# Side-chain changes in a minibinder against a stress-response A/B barrel protein

The target is a stress-response A/B barrel domain-containing protein from Pseudomonadota.

Target sequence: MAGDKHMWVRVAYWLGKPKDGVEEEFVHGVNTIVIPGLQALPGVLGAEALWPCQSEDNAPDVYGLIHVHFNSAADIDDMLASPERTAFREKIVGVVELFEGRLSHVNYEVAA

Starting binder sequence: SRFRRSGGLAAAMAEHALWVMRRFRERGESPSYYLLDLILDVAEEGLDPEERREFLEEAAEILREAIEREEDEERRRKLEEVLAEVERLLRE

Predicted complex (target, then binder):
Amino acid sequence: MAGDKHMWVRVAYWLGKPKDGVEEEFVHGVNTIVIPGLQALPGVLGAEALWPCQSEDNAPDVYGLIHVHFNSAADIDDMLASPERTAFREKIVGVVELFEGRLSHVNYEVAA
Amino acid sequence: SRFRRSGGLAAAMAEHALWVMRRFRERGESPSYYLLDLILDVAEEGLDPEERREFLEEAAEILREAIEREEDEERRRKLEEVLAEVERLLRE
């Protein structure tokens, strides 16, 4: 059906923690630079940061998440190959370098 | 937005940089190397000339305040280097 829409979410996992003394700068930079920058990339339907505030005892050790929404897996590939994404990556290096750890990505298909 | 004429990601970076500057000022802390690099990065973003001048003027003011409070000679020297570059850019 034409209205049977497969949504895709590219999730970035912040594995680690911000460097000492710059936690607020990191979170503010993600919220004010990274998220609006992602929202402007081609094919992106929306983007948001998720910051944990309540975690169960055995929760994975993830500092936070970024969700980026797309219509299709192909749209993710197109965004990743775009000159806009290359330029964006250069602009956010300063924010990413505040984080001690890794930024890992998984692309998810939203199940019906 | 204070950087309305610039817009886009350049404006977002400048707004973030001002927020960071004010946080270090509020805490009475010496600006981090992150902030010093960020100031110079924003200066290269192609902001509207008037908005760029206003950004650099505020950066210079905050750097002068930080230099006055800085007790470590190596840190003070670094702050003075960045201030000198900001002042050079303001003369252009």

All structures and effects on binding described here are computed predictions, not measurements.

## Design 1: R to Y at position 27

Changing R to Y at position 27, in the binder's first helix, is predicted to be neutral. R27 forms salt bridges with the target's E24 and E25, whereas tyrosine keeps no consistent contact. These ion pairs seem to contribute little here, perhaps because water competes well for charged groups. The starting design remains the template for further changes.

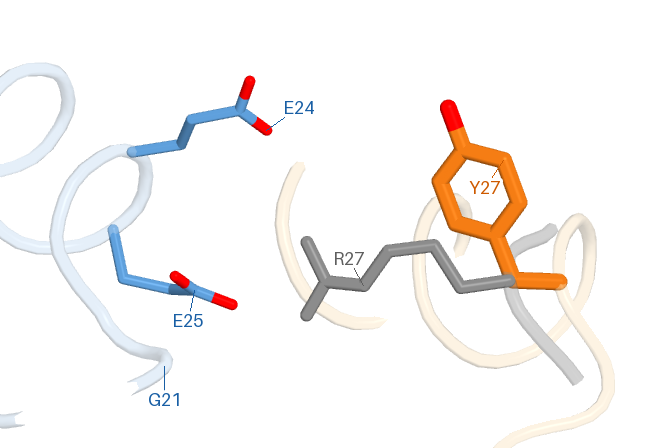
R to Y at position 27 near the target's G21, E24 and E25, with the old side chain gray, the new one orange and target residues blue. These views use one predicted model apiece and draw its polar contacts as dashes; the text follows the consensus of the predictions, so the two can differ.

## Design 2: F to A at position 24

With F changed to A at position 24, also in the first helix, predicted affinity rises. The binder's F24 only grazes the target's E25, and alanine has no lasting contact. The binder's R27 also loses its salt bridge to that glutamate, so the contacts do not explain the gain. Possibly the helix settles better with alanine, a good helix former, in place of the bulky ring. This design becomes the template.

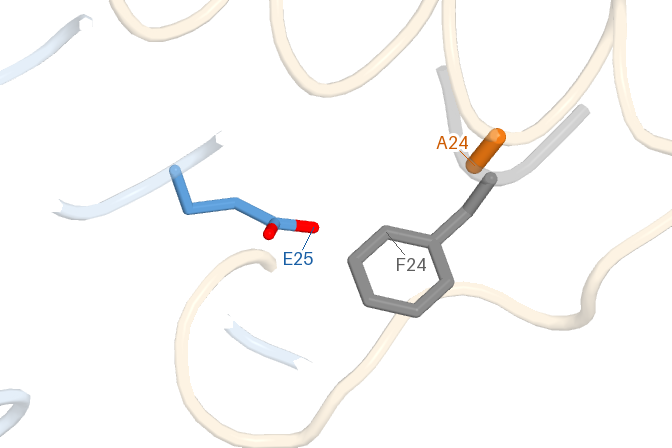
F to A at binder position 24, beside the target's E25.

## Design 3: Y to F at position 34

The change of Y to F at position 34, in the binder's second helix, is predicted to be strongly deleterious. Y34 rests against the target's helical residues G94 and L98. Phenylalanine keeps L98 but trades G94 for E97. Since the side chains differ only by a hydroxyl, that group may help seat the ring by the glycine, although no hydrogen bond from it is evident. The template keeps Y34.

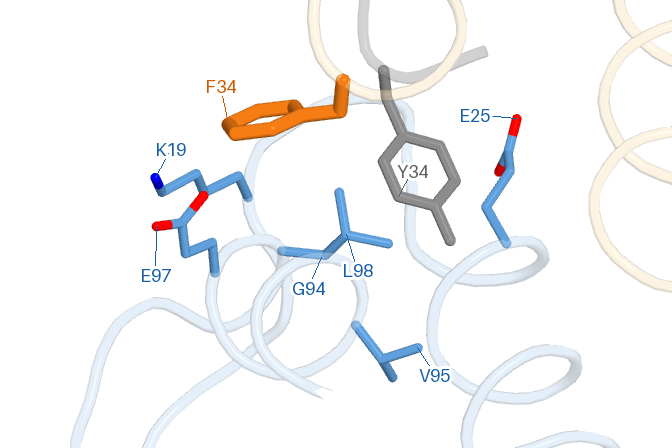
Y to F at binder position 34, with target residues including G94, E97 and L98.

## Design 4: A to D at position 12

A design changing A to D at position 12, in the first helix, comes out ahead in the prediction. Alanine lightly brushes the target's T32 and I33. Aspartate does the same and just reaches P36, which is too little to account for the improvement. A short, polar side chain may simply suit a partly exposed spot beside a threonine. D12 joins A24 in the template.

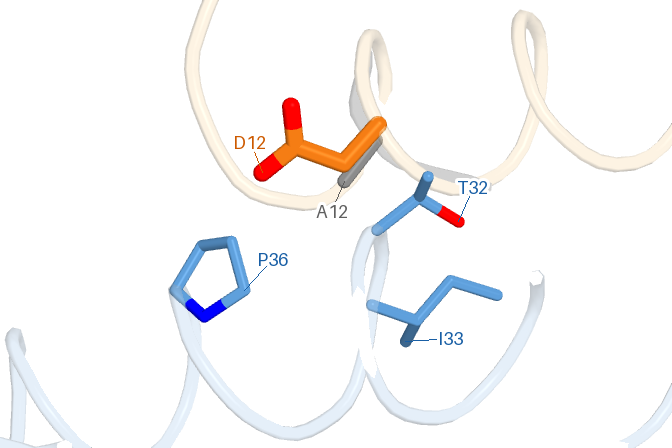
A to D at binder position 12, facing the target's T32, I33 and P36.

## Design 5: Y to F at position 34

On the template containing D12, changing Y to F at position 34 makes predicted affinity fall sharply. Tyrosine here lies against the target's G94, V95 and L98, while phenylalanine retains only L98. The first helix also shifts its contacts: the binder's H16 gains the target's E25, W19 loses it, and R23 stops packing against the target's E24. This suggests that the tyrosine helps position the binder as a whole. The change is dropped.

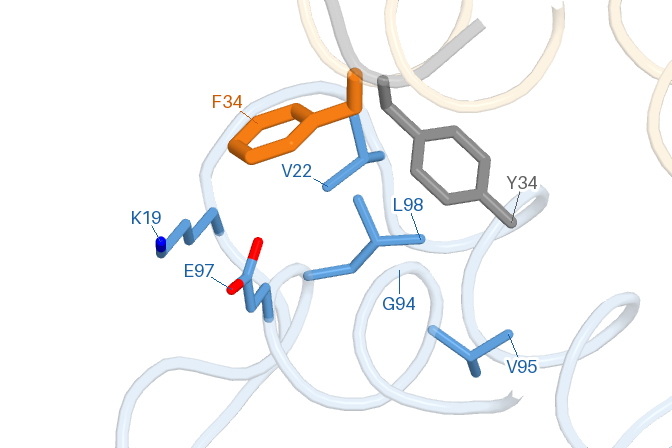
Y to F at binder position 34, with target residues including G94, V95 and L98.

## Design 6: H to F at position 16

Changing H to F at position 16, midway along the first helix, is expected to hurt binding badly. The binder's H16 hydrogen-bonds to the target's H28 and packs against H28, G29 and I33. With phenylalanine, no reliable bound arrangement emerges. Its ring is larger and cannot make that hydrogen bond, and either difference could spoil the close approach that the target's glycine allows. H16 stays.

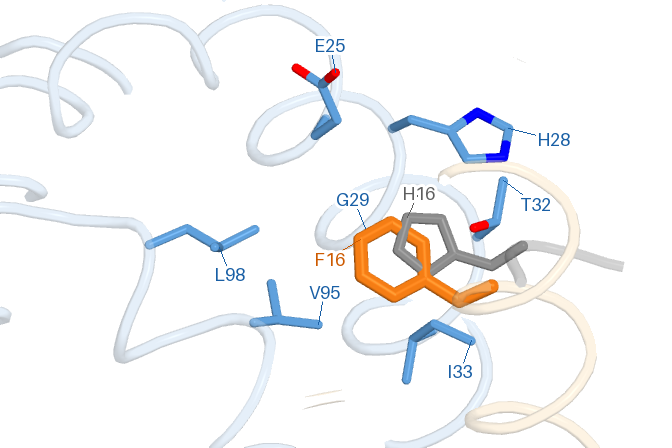
H to F at binder position 16, with target residues including H28, G29 and I33.

## Design 7: H to W at position 16

When H is changed to W at position 16, the binder is predicted to bind far more weakly. Histidine's well-defined fit against the target's H28, G29 and I33 gives way to an uncertain placement of the binder. Tryptophan has a ring NH, but it sits elsewhere on a much larger frame. Together with the phenylalanine result, this suggests a need for a compact ring with suitably placed polar atoms. The template is unchanged.

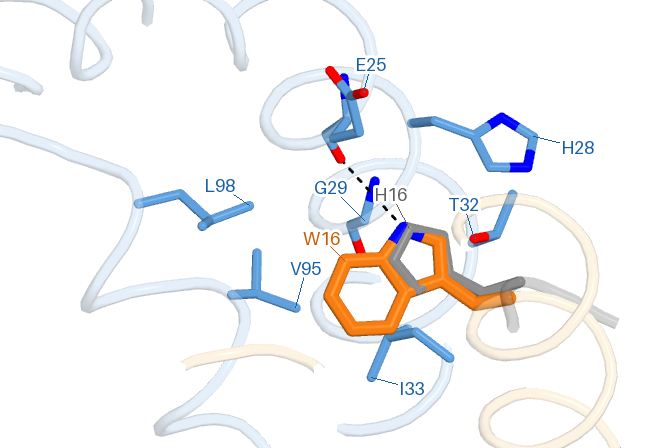
H to W at binder position 16, near the target's H28, G29 and I33.

## Design 8: R to L at position 23

The change of R to L at position 23, in the first helix, is predicted to be beneficial. Arginine packs against the target's E24 and forms a salt bridge with it. Leucine gives up the charge but lies against both E24 and E25. The binder's R27 regains its salt bridge to E25 and hydrogen-bonds to the backbone of G21 in a target loop, while the binder's W19 loses contact with E25.

Glutamate has a nonpolar stem beneath its charged tip. Leucine probably fits these stems well, leaving the tips available to R27. L23 is carried into the template.

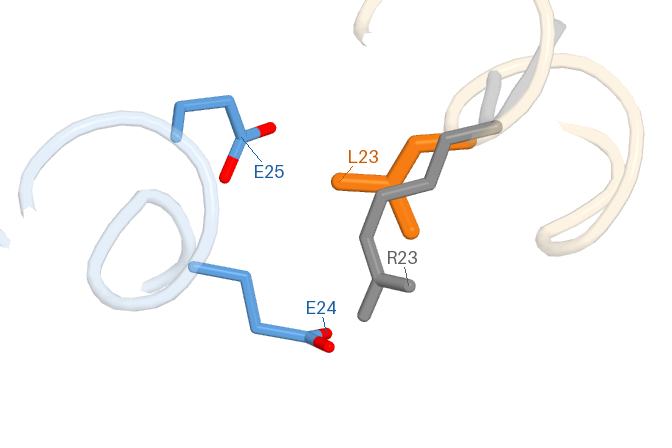
R to L at binder position 23, against the target's E24 and E25.

## Design 9: W to F at position 19

With W changed to F at position 19, the design is predicted to bind more tightly. Both rings pack against the target's E24 and H28 from the first helix. The differences lie nearby, where the binder's D12 now rests on the target's T32 and the binder's H16 reaches the target's E25. The smaller ring may let the two helices sit closer together. This design becomes the template.

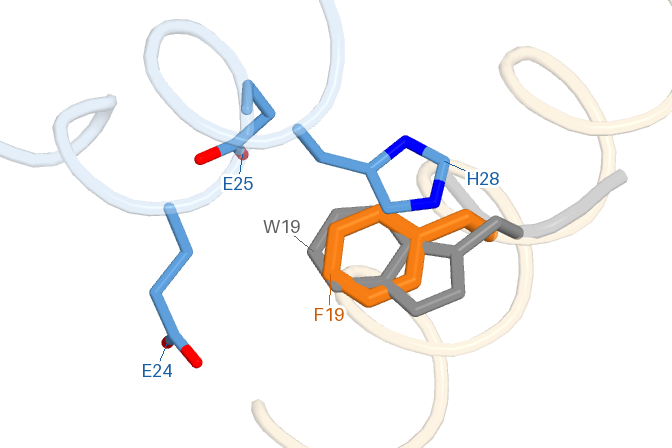
W to F at binder position 19, alongside the target's E24, E25 and H28.

## Design 10: E to R at position 45

Changing E to R at position 45, in a binder loop, puts the design behind in the prediction. E45 forms a salt bridge with the target's K91, whereas arginine brings a positive charge close to that lysine. Exchanging attraction for repulsion is the likely cause, and E45 is retained.

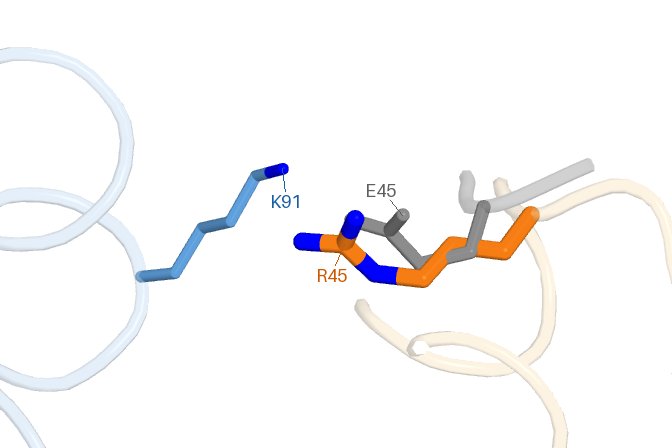
E to R at binder position 45, next to the target's K91.

## Design 11: D to I at position 12

Predicted affinity falls steeply when D is changed to I at position 12. Aspartate lies against the target's T32, but the isoleucine design has no dependable modelled placement. Alanine and aspartate both fit here, so isoleucine's bulky, nonpolar branch close to the backbone may crowd the target helix. The template keeps D12.

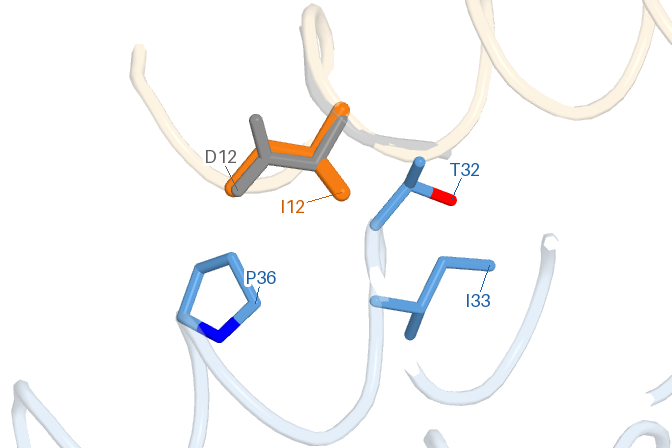
D to I at binder position 12, near the target's T32, I33 and P36.

## Design 12: L to F at position 23

A change of L to F at position 23 comes out far behind in the prediction. Leucine contacts the target's E24 and E25, and phenylalanine only E24. The binder's R27 also loses its salt bridges to those glutamates and its hydrogen bond to the target's G21 backbone. Because R27 was replaceable in design 1, those losses may be symptoms of a rigid ring fitting poorly where leucine and flexible arginine are accommodated. L23 stays.

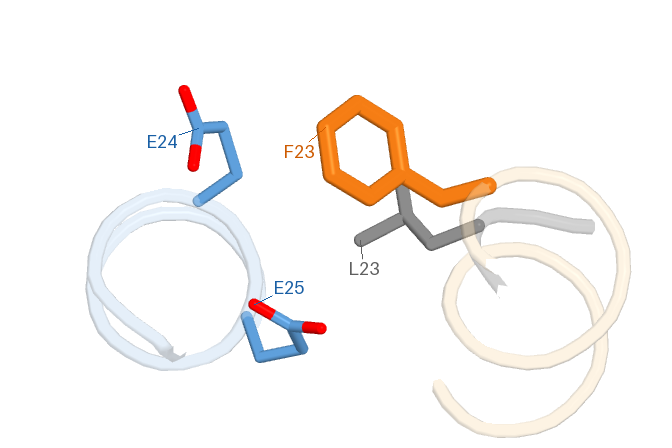
L to F at binder position 23, beside the target's E24 and E25.

## Design 13: Y to F at position 34

In the template carrying L23 and F19, changing Y to F at position 34 is predicted to weaken binding greatly. Tyrosine touches the target's G94 and L98, and phenylalanine only L98. As in designs 3 and 5, the contact with G94 disappears with the hydroxyl, so the preference appears to hold despite changes in the first helix. The change is not kept.

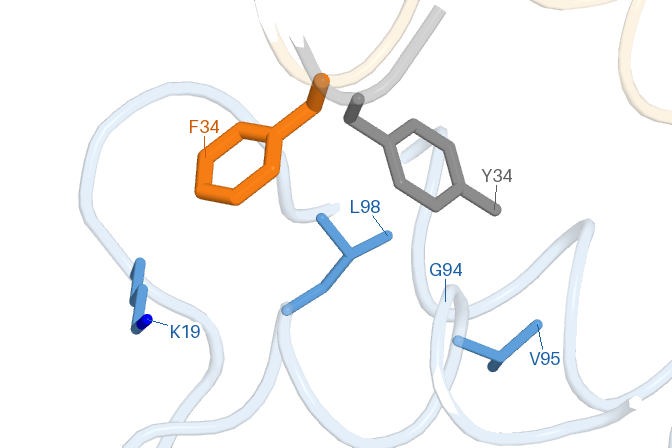
Y to F at binder position 34, with target residues including G94, V95 and L98.

## Design 14: V to N at position 20

Changing V to N at position 20, in the first helix, is predicted to be highly deleterious. Valine packs against the target's E25, while the asparagine design yields no trustworthy complex. An amide here probably replaces a snug nonpolar contact with a group that is costly to remove from water. V20 remains.

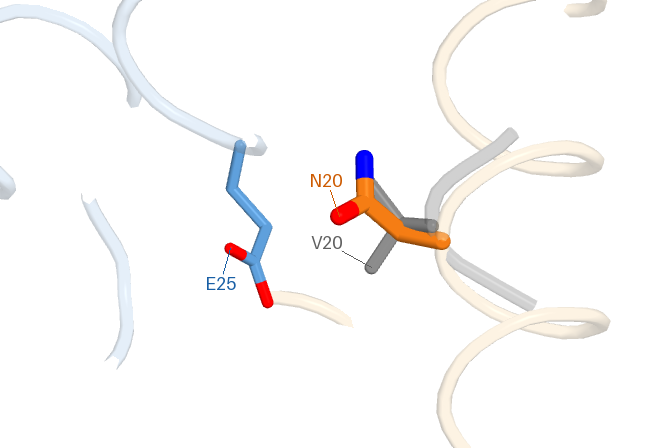
V to N at binder position 20 near the target's E25, with the variant laid onto the earlier design's pose.

## Design 15: Y to N at position 34

With Y changed to N at position 34, the binder is expected to bind much more weakly. Asparagine hydrogen-bonds to the backbone of the target's G94 but loses tyrosine's packing against G94 and L98. Along the first helix, the binder's D12 moves from the target's T32 to I33, the binder's E15 picks up T32, and F19 loses the target's E24.

Phenylalanine offers a ring without a polar group, and asparagine a polar group without a ring. The position appears to need both, and the template keeps tyrosine.

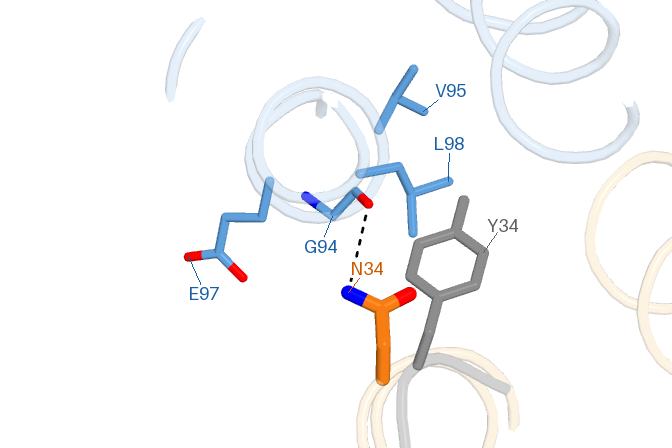
Y to N at binder position 34, with the target's G94, V95, E97 and L98.

## Design 16: V to E at position 20

The change of V to E at position 20 lowers predicted affinity drastically. Valine rests on the target's E25, but with glutamate the binder cannot be placed with confidence. Repulsion from the target's E24 and E25 may contribute, although uncharged asparagine also fares very poorly. The shared cause is more likely the loss of a small nonpolar side chain. The change is discarded.

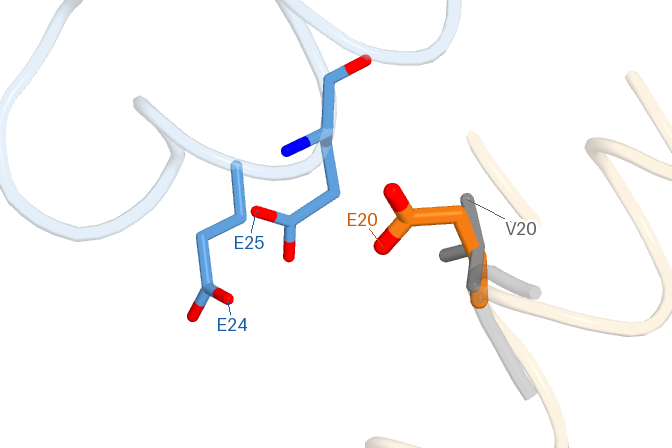
V to E at binder position 20 near the target's E24 and E25, with the variant laid onto the earlier design's pose.

## What the predictions favor for this target

Design 9 is the best overall, with a confidently modelled interface and a predicted affinity far above that of the starting binder. It combines F to A at position 24, A to D at position 12, R to L at position 23 and W to F at position 19.

Final binder sequence: SRFRRSGGLAADMAEHALFVMRLARERGESPSYYLLDLILDVAEEGLDPEERREFLEEAAEILREAIEREEDEERRRKLEEVLAEVERLLRE

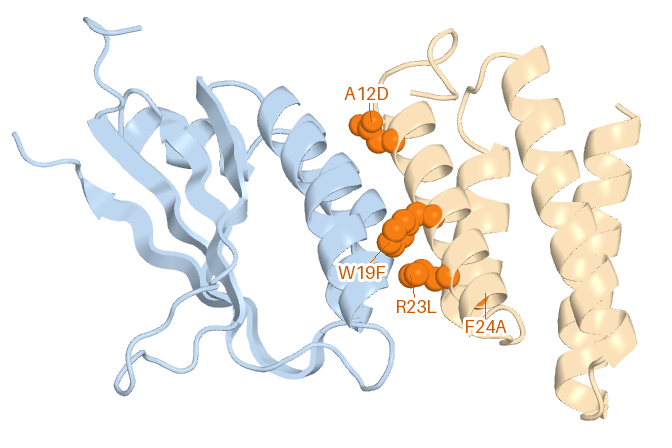
The whole final complex, with the target pale blue, the binder pale orange and the side chains that differ from the start shown as orange spheres.

The predictions favor a first helix of modestly sized side chains lying along the target helix that carries E24 through I33. At its center, binder position 16 needs histidine to pack by the target's G29 and hydrogen-bond to H28. The binder's V20 and L23 supply compact nonpolar surfaces against the target's glutamates, and phenylalanine suits position 19 better than tryptophan. Short, polar aspartate is preferred at position 12, and alanine at position 24.

The binder's second helix needs tyrosine at position 34, against the target's G94 and L98, and its loop does better with a negative charge at position 45, opposite the target's K91. The binder's L9 and M13 pack against the target's K91 and I33, respectively, but are untested. The binder's R27 makes polar contacts, though it is dispensable in the starting design.

The changes to avoid in the binder are larger rings at position 16, a ring at 23, branched nonpolar bulk at 12, polar or acidic groups at 20, a positive charge at 45, and loss of either the ring or the hydroxyl at 34.